Student: The target is a bacterial MaoC-like domain-containing protein, with this sequence: MNCDESREYIKIELCQLVRYAHASYDFNPIHTNKDQANKIGLHNVIAHGMYIMGIAAIELTKRFGINHIKEFSARFTSMTFPGEKIKTICTIEKNSLSGEIKVININEEIKLIGTFNLK

The starting minibinder is: QDALFIPLRRPGRALIVQPSDDGTTYTALIAEYEPDDDDDADADAGGRARFRRAELTRDELERLLRAQ

Backbone model:
């Protein structure tokens, strides 16, 4: 037995990023100020990595139940801009307690990739 | 029932939490973001995040949320 897939892509919107910045107190200009992002070569602000991680973690809890998740770790592998659509993909072999998780956009660009362990 | 994702008021920290099945405690995944050495300036988005499981009493959860 193998993977359980996210049902559909979700769109990352600027308003979500603004709310996350306020909730997390992460006001790094690359997330909040397009002009500052432009100065370092980005065409727009980018999502906080932890926001993308949170989206992935919530999907993991929906699929397996929070009581069965022992741990989850991941690396951020590319930036996510407002307007991008992403989905979470979980893969676990039948009878295994370890699996792989990734977040991709509609062009299959990997935003986040990692592993999780179940109890 | 769905778990709640709660950013903590310290950049790079977050909490995913749900009441336990019997409602006496909270089951939580507590996370911290660990950027690479030069992550702030890196266009490739480096860094790692890790969630670890914990069981929290209501008082412990409240202290965690207030410790912002």
């Amino acid at each position: 037995m193998n993977c359980d897939e996210s049902r559909e892509y979700i769109k990352i919107e600027l308003c979500q990023l603004v709310r996350y910045a306020h909730a997390s107190y992460d006001f790094n200009p690359i997330h909040t100020n397009k002009d500052q992002a432009n100065k370092i070569g980005l065409h727009n602000v980018i999502a906080h990595g932890m926001y993308i991680m949170g989206i992935a973690a919530i999907e993991l809890t929906k699929r397996f139940g929070i009581n069965h998740i022992k741990e989850f770790s991941a690396r951020f592998t590319s930036m996510t801009f407002p307007g991008e659509k992403i989905k979470t993909i979980c893969t676990i072999e039948k009878n295994s307690l370890s699996g792989e998780i990734k977040v991709i956009n509609i062009n299959e660009e990997i935003k986040l990739i990692g592993t999780f362990n179940l109890k | 029932q769905d778990a709640l994702f709660i950013p903590l008021r310290r950049p790079g920290r977050a909490l995913i939490v749900q009441p336990s099945d019997d409602g006496t405690t909270y089951t939580a995944l507590i996370a911290e973001y660990e950027p690479d050495d030069d992550d702030d300036a890196d266009a490739d988005a480096g860094g790692r995040a890790r969630f670890r499981r914990a069981e929290l009493t209501r008082d412990e959860l409240e202290r965690l949320l207030r410790a912002q």

Tutor: The structures we discuss are modelled, so every effect on binding is a prediction rather than a measurement.

Student: The first step is P7H. What does the binder's Pro7 touch, and what happens?

Tutor: Pro7 rests against the target's Tyr20, Ala23 and Ser24. With histidine the design ranks worse, and the model finds no reliable placement for the binder. The compact proline ring probably fits this helical surface better than a larger, polar one.

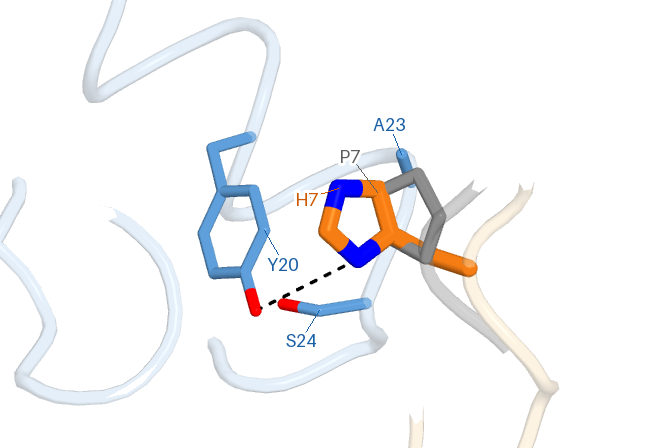
P7H near the target's Tyr20, Ala23 and Ser24, with the old side chain gray, the new one orange and target residues blue. The close-ups each come from a single predicted structure, whose polar contacts are dashed; the discussion ignores those that don't recur across predictions.

Student: What about D2E?

Tutor: The binder's Asp2, in a loop, has no lasting contact with the target. The ranking is essentially unchanged, so the starting design remains the running best. Glu2 finds no partner either, although the binder's Asp44 now meets the target's His48 and the backbone of Gly49.

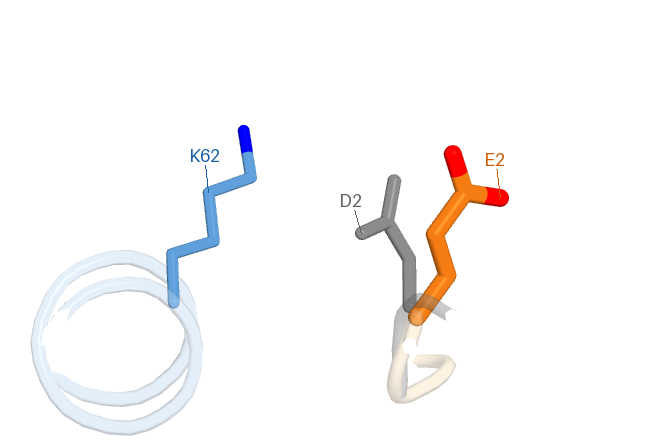
D2E, shown with the target's Lys62.

Student: And P11A+L29Q?

Tutor: The binder's Pro11 lies against the target's Asp26, and its Leu29 against the target's Ile66 and Ile69. This design is far inferior by the score, with no dependable bound arrangement. Putting a polar amide against isoleucines may be costly, but so may loosening the loop by removing proline.

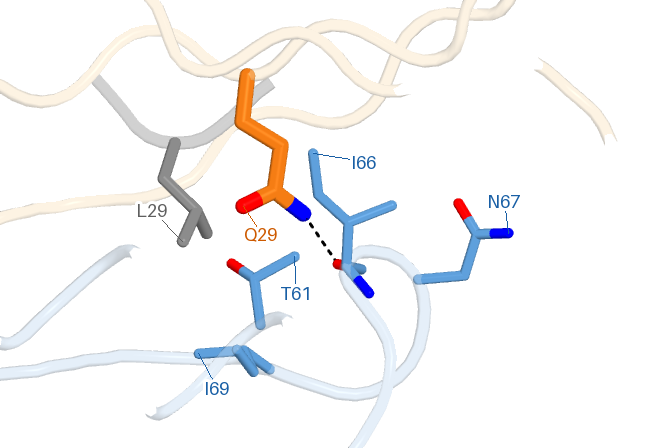
L29Q beside the target's Thr61, Ile66, Asn67 and Ile69.

Student: What does A45V do?

Tutor: Ala45, in a binder loop, only grazes the target's Phe76 and Thr77. The modelled interface improves, and this becomes the running best. Val45 settles against the target's Thr77 and Ser78, while the binder's Ala14 and Ala31 gain contact with the target's Met50. The branched side chain seems to fill space that alanine leaves open.

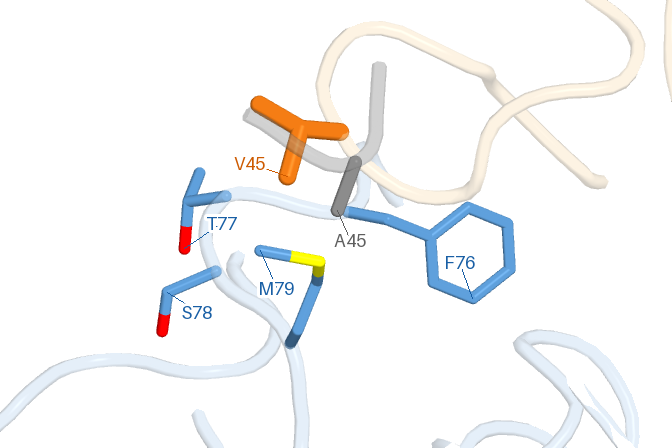
A45V beside the target's Phe76, Thr77, Ser78 and Met79.

Student: How does P7W fare?

Tutor: It replaces the same binder proline, next to the target's Tyr20, Ala23 and Ser24. The design is much less likely to bind, by the model, which again cannot place it with confidence. Together with the histidine result, this suggests little room for a large ring, or a need for proline's backbone constraint.

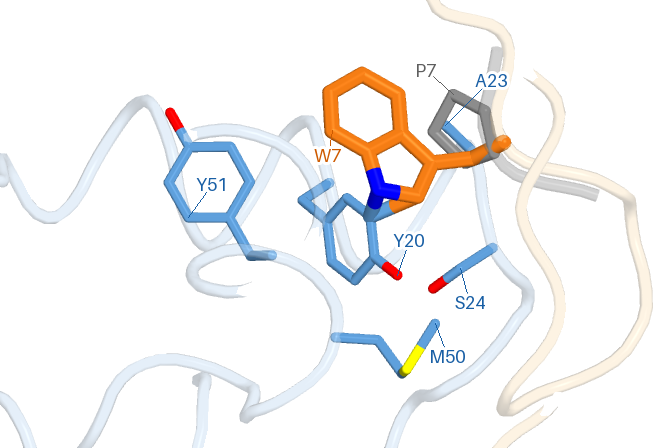
P7W among the target's Tyr20, Ala23, Ser24, Met50 and Tyr51.

Student: What happens with R9Y?

Tutor: Arg9, in a binder loop, lies along the target's Tyr25. The variant is expected to be a weaker binder. Tyr9 touches the target's Ala23 and no longer meets Tyr25. A long, flexible, positive side chain may suit that aromatic ring better than a rigid one does.

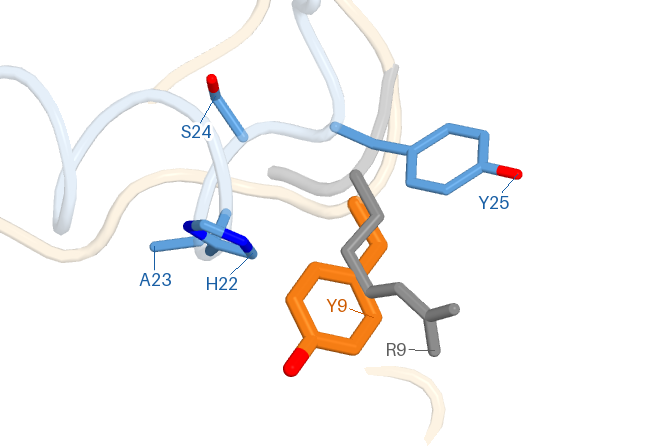
R9Y beside the target's His22, Ala23, Ser24 and Tyr25.

Student: And R9K, at the same position?

Tutor: Again we start from the binder's arginine against the target's Tyr25. The two designs rank about level, and the running best keeps arginine. Lys9 preserves the Tyr25 contact, though the binder's Ala31 leaves the target's Met50. Lysine presumably substitutes because it offers similar reach and charge.

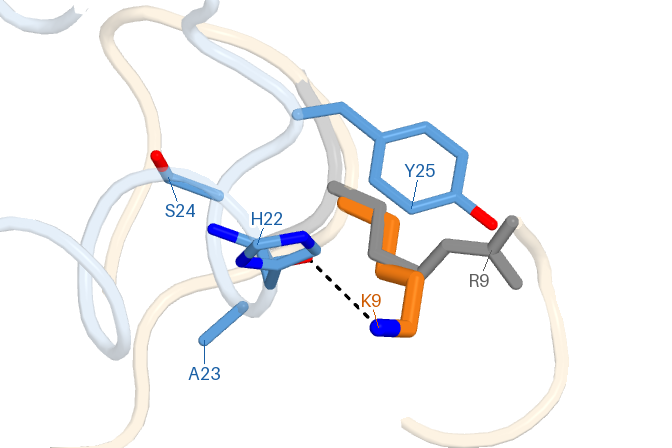
R9K beside the target's His22, Ala23, Ser24 and Tyr25.

Student: What about F5Q?

Tutor: Phe5, on the binder's first strand, covers the target's Tyr20, Gly54 and Ile58. The modelled interface deteriorates. Gln5 retains Gly54 and Ile58 but loses Tyr20, and several other contacts rearrange, notably around the target's Met50. Glycine leaves a hollow on a helix, which a broad, nonpolar ring probably fills better than an amide.

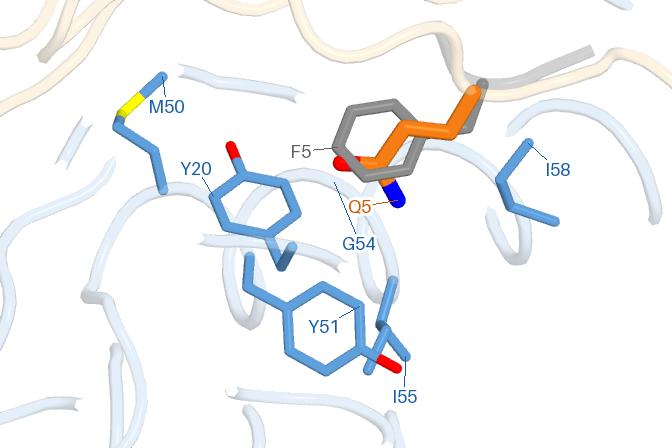
F5Q near the target's Tyr20, Tyr51, Gly54 and Ile58.

Student: What does A14E change?

Tutor: Ala14, on the binder's second strand, touches the target's Met50. With glutamate the design is expected to be a stronger binder, and it becomes the running best, alongside A45V. Glu14 keeps Met50 and hydrogen-bonds to the target's Tyr20 and Gly54 backbone. The binder's Phe5 also gains the target's Tyr51, although its Arg53 loses hydrogen bonds to the target's Ile66 and Asn67 backbone. The benefit likely comes from reaching polar partners that alanine cannot.

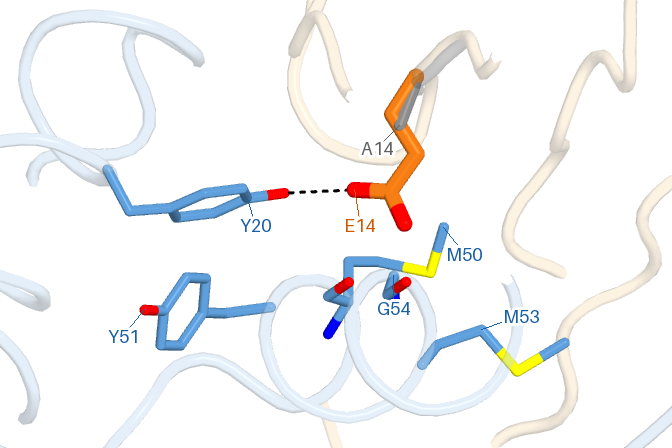
A14E among the target's Tyr20, Met50, Tyr51, Met53 and Gly54.

Student: How about F5L?

Tutor: The binder's Phe5 now contacts the target's Tyr20, Tyr51, Gly54 and Ile58. The leucine version ranks worse. It keeps the others but, like glutamine, misses Tyr20. Being hydrophobic is apparently not enough here, and the reach of the aromatic ring seems to matter.

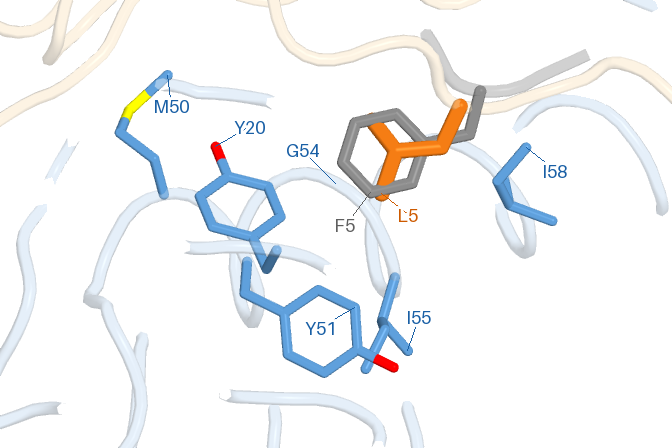
F5L near the target's Tyr20, Tyr51, Gly54 and Ile58.

Student: What comes of L4A+R9F?

Tutor: The binder's Leu4 just brushes the target's Ile58, and its Arg9 rests on the target's Tyr25. The result is far inferior by the score. Ala4 stays marginal, while Phe9 touches the target's Ala23 and Tyr25. The binder's Pro11 loses Tyr25, and its Glu14 loses the bond to the target's Gly54. This fits a preference for a flexible, positive residue at position 9, but L4A could also contribute.

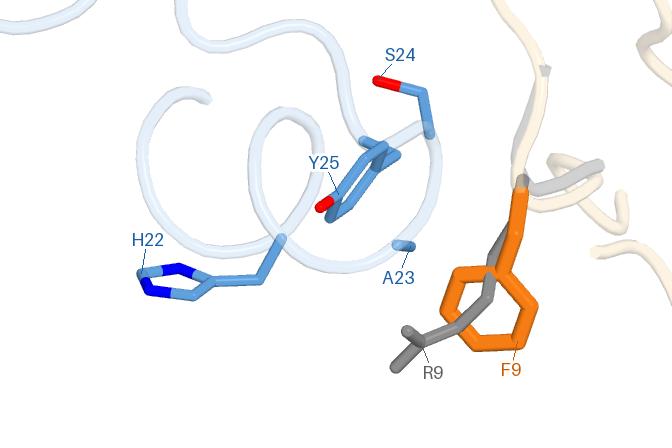
R9F beside the target's His22, Ala23, Ser24 and Tyr25.

Student: And R10Y+A28Y?

Tutor: The binder's Arg10 and Ala28 make only glancing contact, with the target's Ser24 and Ile66 respectively. The modelled interface deteriorates sharply. Neither tyrosine builds a firm contact, and the binder's Pro11 comes away from the target's Tyr25 and Asp26. The added bulk may distort the binder's loop or sheet, though the contacts do not show which edit is responsible.

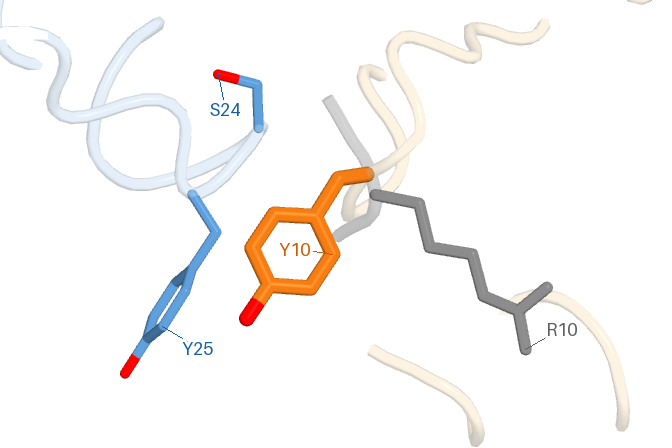
R10Y near the target's Ser24 and Tyr25.

Student: What about F5T+D44F?

Tutor: The binder's Phe5 spans the target's Tyr20, Tyr51, Gly54 and Ile58, and its Asp44 hydrogen-bonds to the target's Gly49 backbone. This variant is expected to be a much weaker binder. Thr5 scarcely reaches Gly54 and Ile58, while Phe44 trades the hydrogen bond for contact with the target's Ile40, Leu42 and Met79. Losing Phe5 is a plausible cause, given the earlier steps, but the two effects cannot be separated.

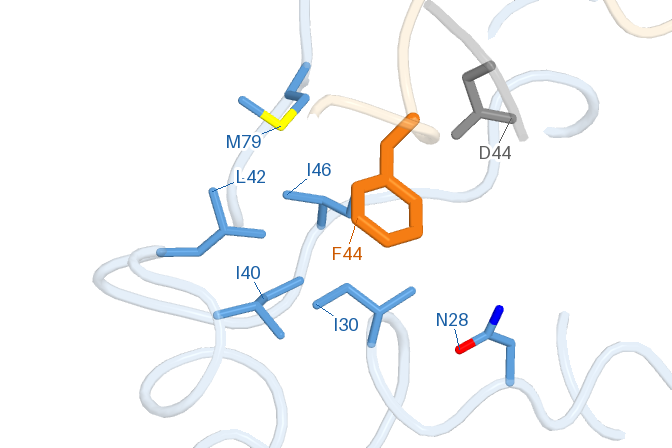
D44F near the target's Ile40, Leu42 and Met79, with the old binder superimposed on the new pose.

Student: How does V17D+F51I turn out?

Tutor: The binder's Val17 is only just in touch with the target's Ile66. Its Phe51 sits against the target's Met53, Gly54, Ala57 and Phe72, and pairs with the Phe72 backbone. The design ranks far worse. Asp17 stays peripheral, and Ile51 keeps the pairing but loses Gly54 and Ala57. The binder's Phe5 and Pro7 also shed contacts. Isoleucine may underfill the site, and aspartate, a poor strand former, may unsettle the sheet.

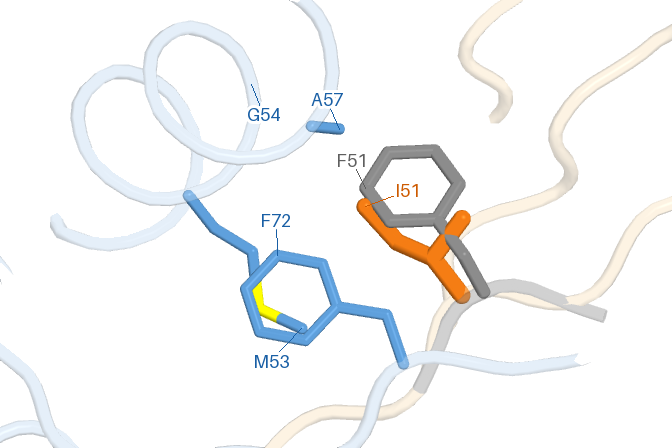
F51I among the target's Met53, Gly54, Ala57 and Phe72.

Student: What does D42P do?

Tutor: Asp42, in a binder loop, skims the target's Met79. The ranking hardly moves, so the edit is not carried forward from this step. Pro42 has no steady partner, and minor contacts shift elsewhere. The loop appears to tolerate proline without profiting from it.

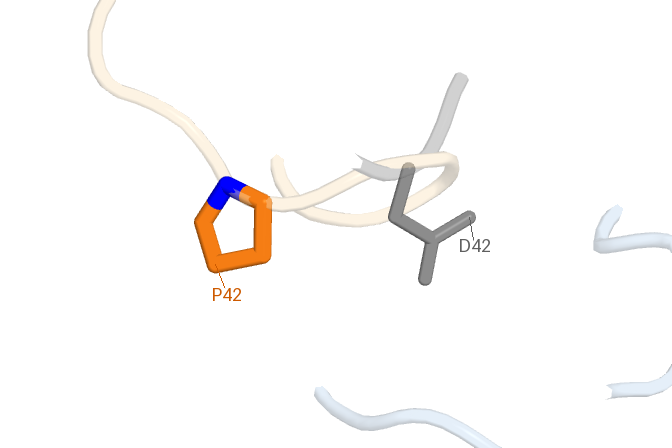
D42P, with the old binder superimposed on the new pose and no target residue near enough to draw.

Student: And D42P+R53S?

Tutor: Besides that marginal Asp42, this replaces the binder's Arg53, which touches the target's Ile69, Lys70 and Lys119 and pairs with the Lys70 backbone. Its positive charge lies close to that of Lys119. The design is more likely to bind, by the model, and both edits join the running best. Pro42 still has no partner, while Ser53 keeps the pairing and hydrogen-bonds to Lys119. Since D42P alone makes little difference, R53S probably supplies the gain by replacing charge repulsion with a hydrogen bond.

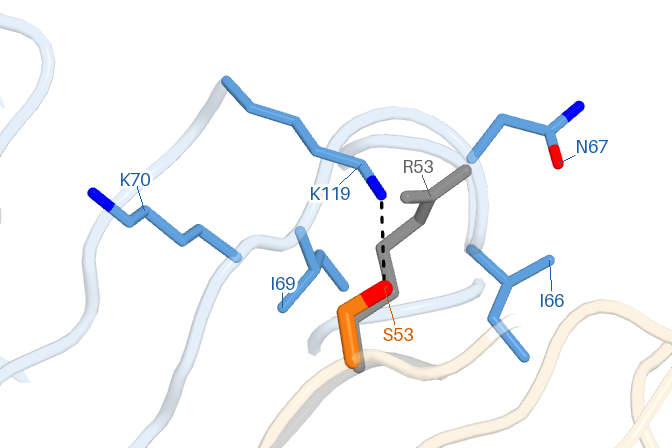
R53S near the target's Ile69, Lys70 and Lys119.

Student: What does D2E do in this background?

Tutor: The binder's Asp2 still has no stable target contact. The outcome is about even, and aspartate stays. Glu2 also remains unengaged, so a slightly longer acid seems to offer nothing here.

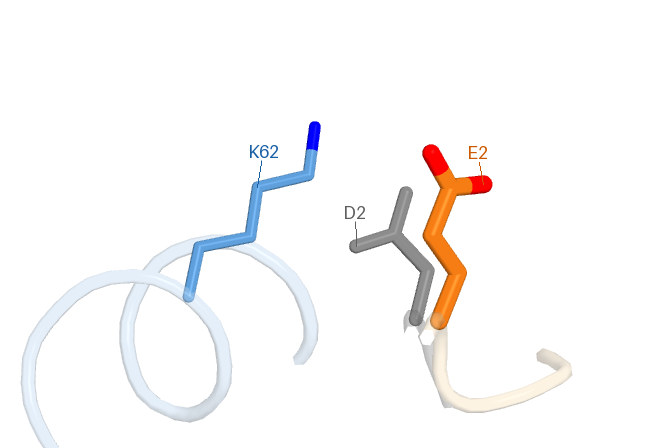
D2E in the updated binder, shown with the target's Lys62.

Student: Which design is best overall?

Tutor: The one carrying A14E+D42P+A45V+R53S. It ranks far better than the start, and its predicted interface is confident. Its sequence is: QDALFIPLRRPGRELIVQPSDDGTTYTALIAEYEPDDDDDAPADVGGRARFRSAELTRDELERLLRAQ

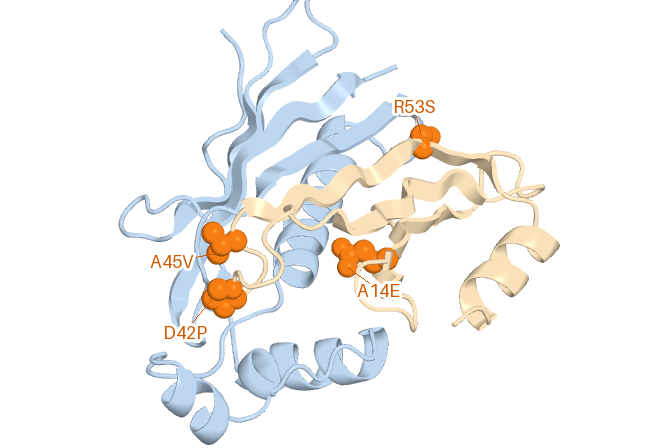
The whole final complex, with the target pale blue, the binder pale orange and side chains that differ from the start as orange spheres.

Student: So what does this target want from a binder?

Tutor: The predictions favor a binder strand that pairs with the target's exposed strand edge. Binder residues Gly46, Gly47, Ala49, Phe51 and Ser53 make backbone hydrogen bonds along the target's Phe76, Ala74, Phe72 and Lys70, and the binder's Arg50 adds a salt bridge to the target's Glu71.

Over the neighbouring helices, they favor phenylalanine at binder position 5, compact proline at 7, and glutamate at 14 to hydrogen-bond with the target's Tyr20 and Gly54. The binder's Phe51 and Leu29 cover hydrophobic patches and look worth keeping, though each is changed only alongside another edit.

Around the rim, the model prefers arginine or lysine at binder position 9 against the target's Tyr25, valine at 45 against its Thr77 and Ser78, and a small polar residue at 53 beside its Lys119. Binder positions 2 and 42 seem indifferent to the edits tried. The predictions argue against large rings at binder positions 7 and 9, smaller side chains at 5, and a positive charge facing the target's Lys119.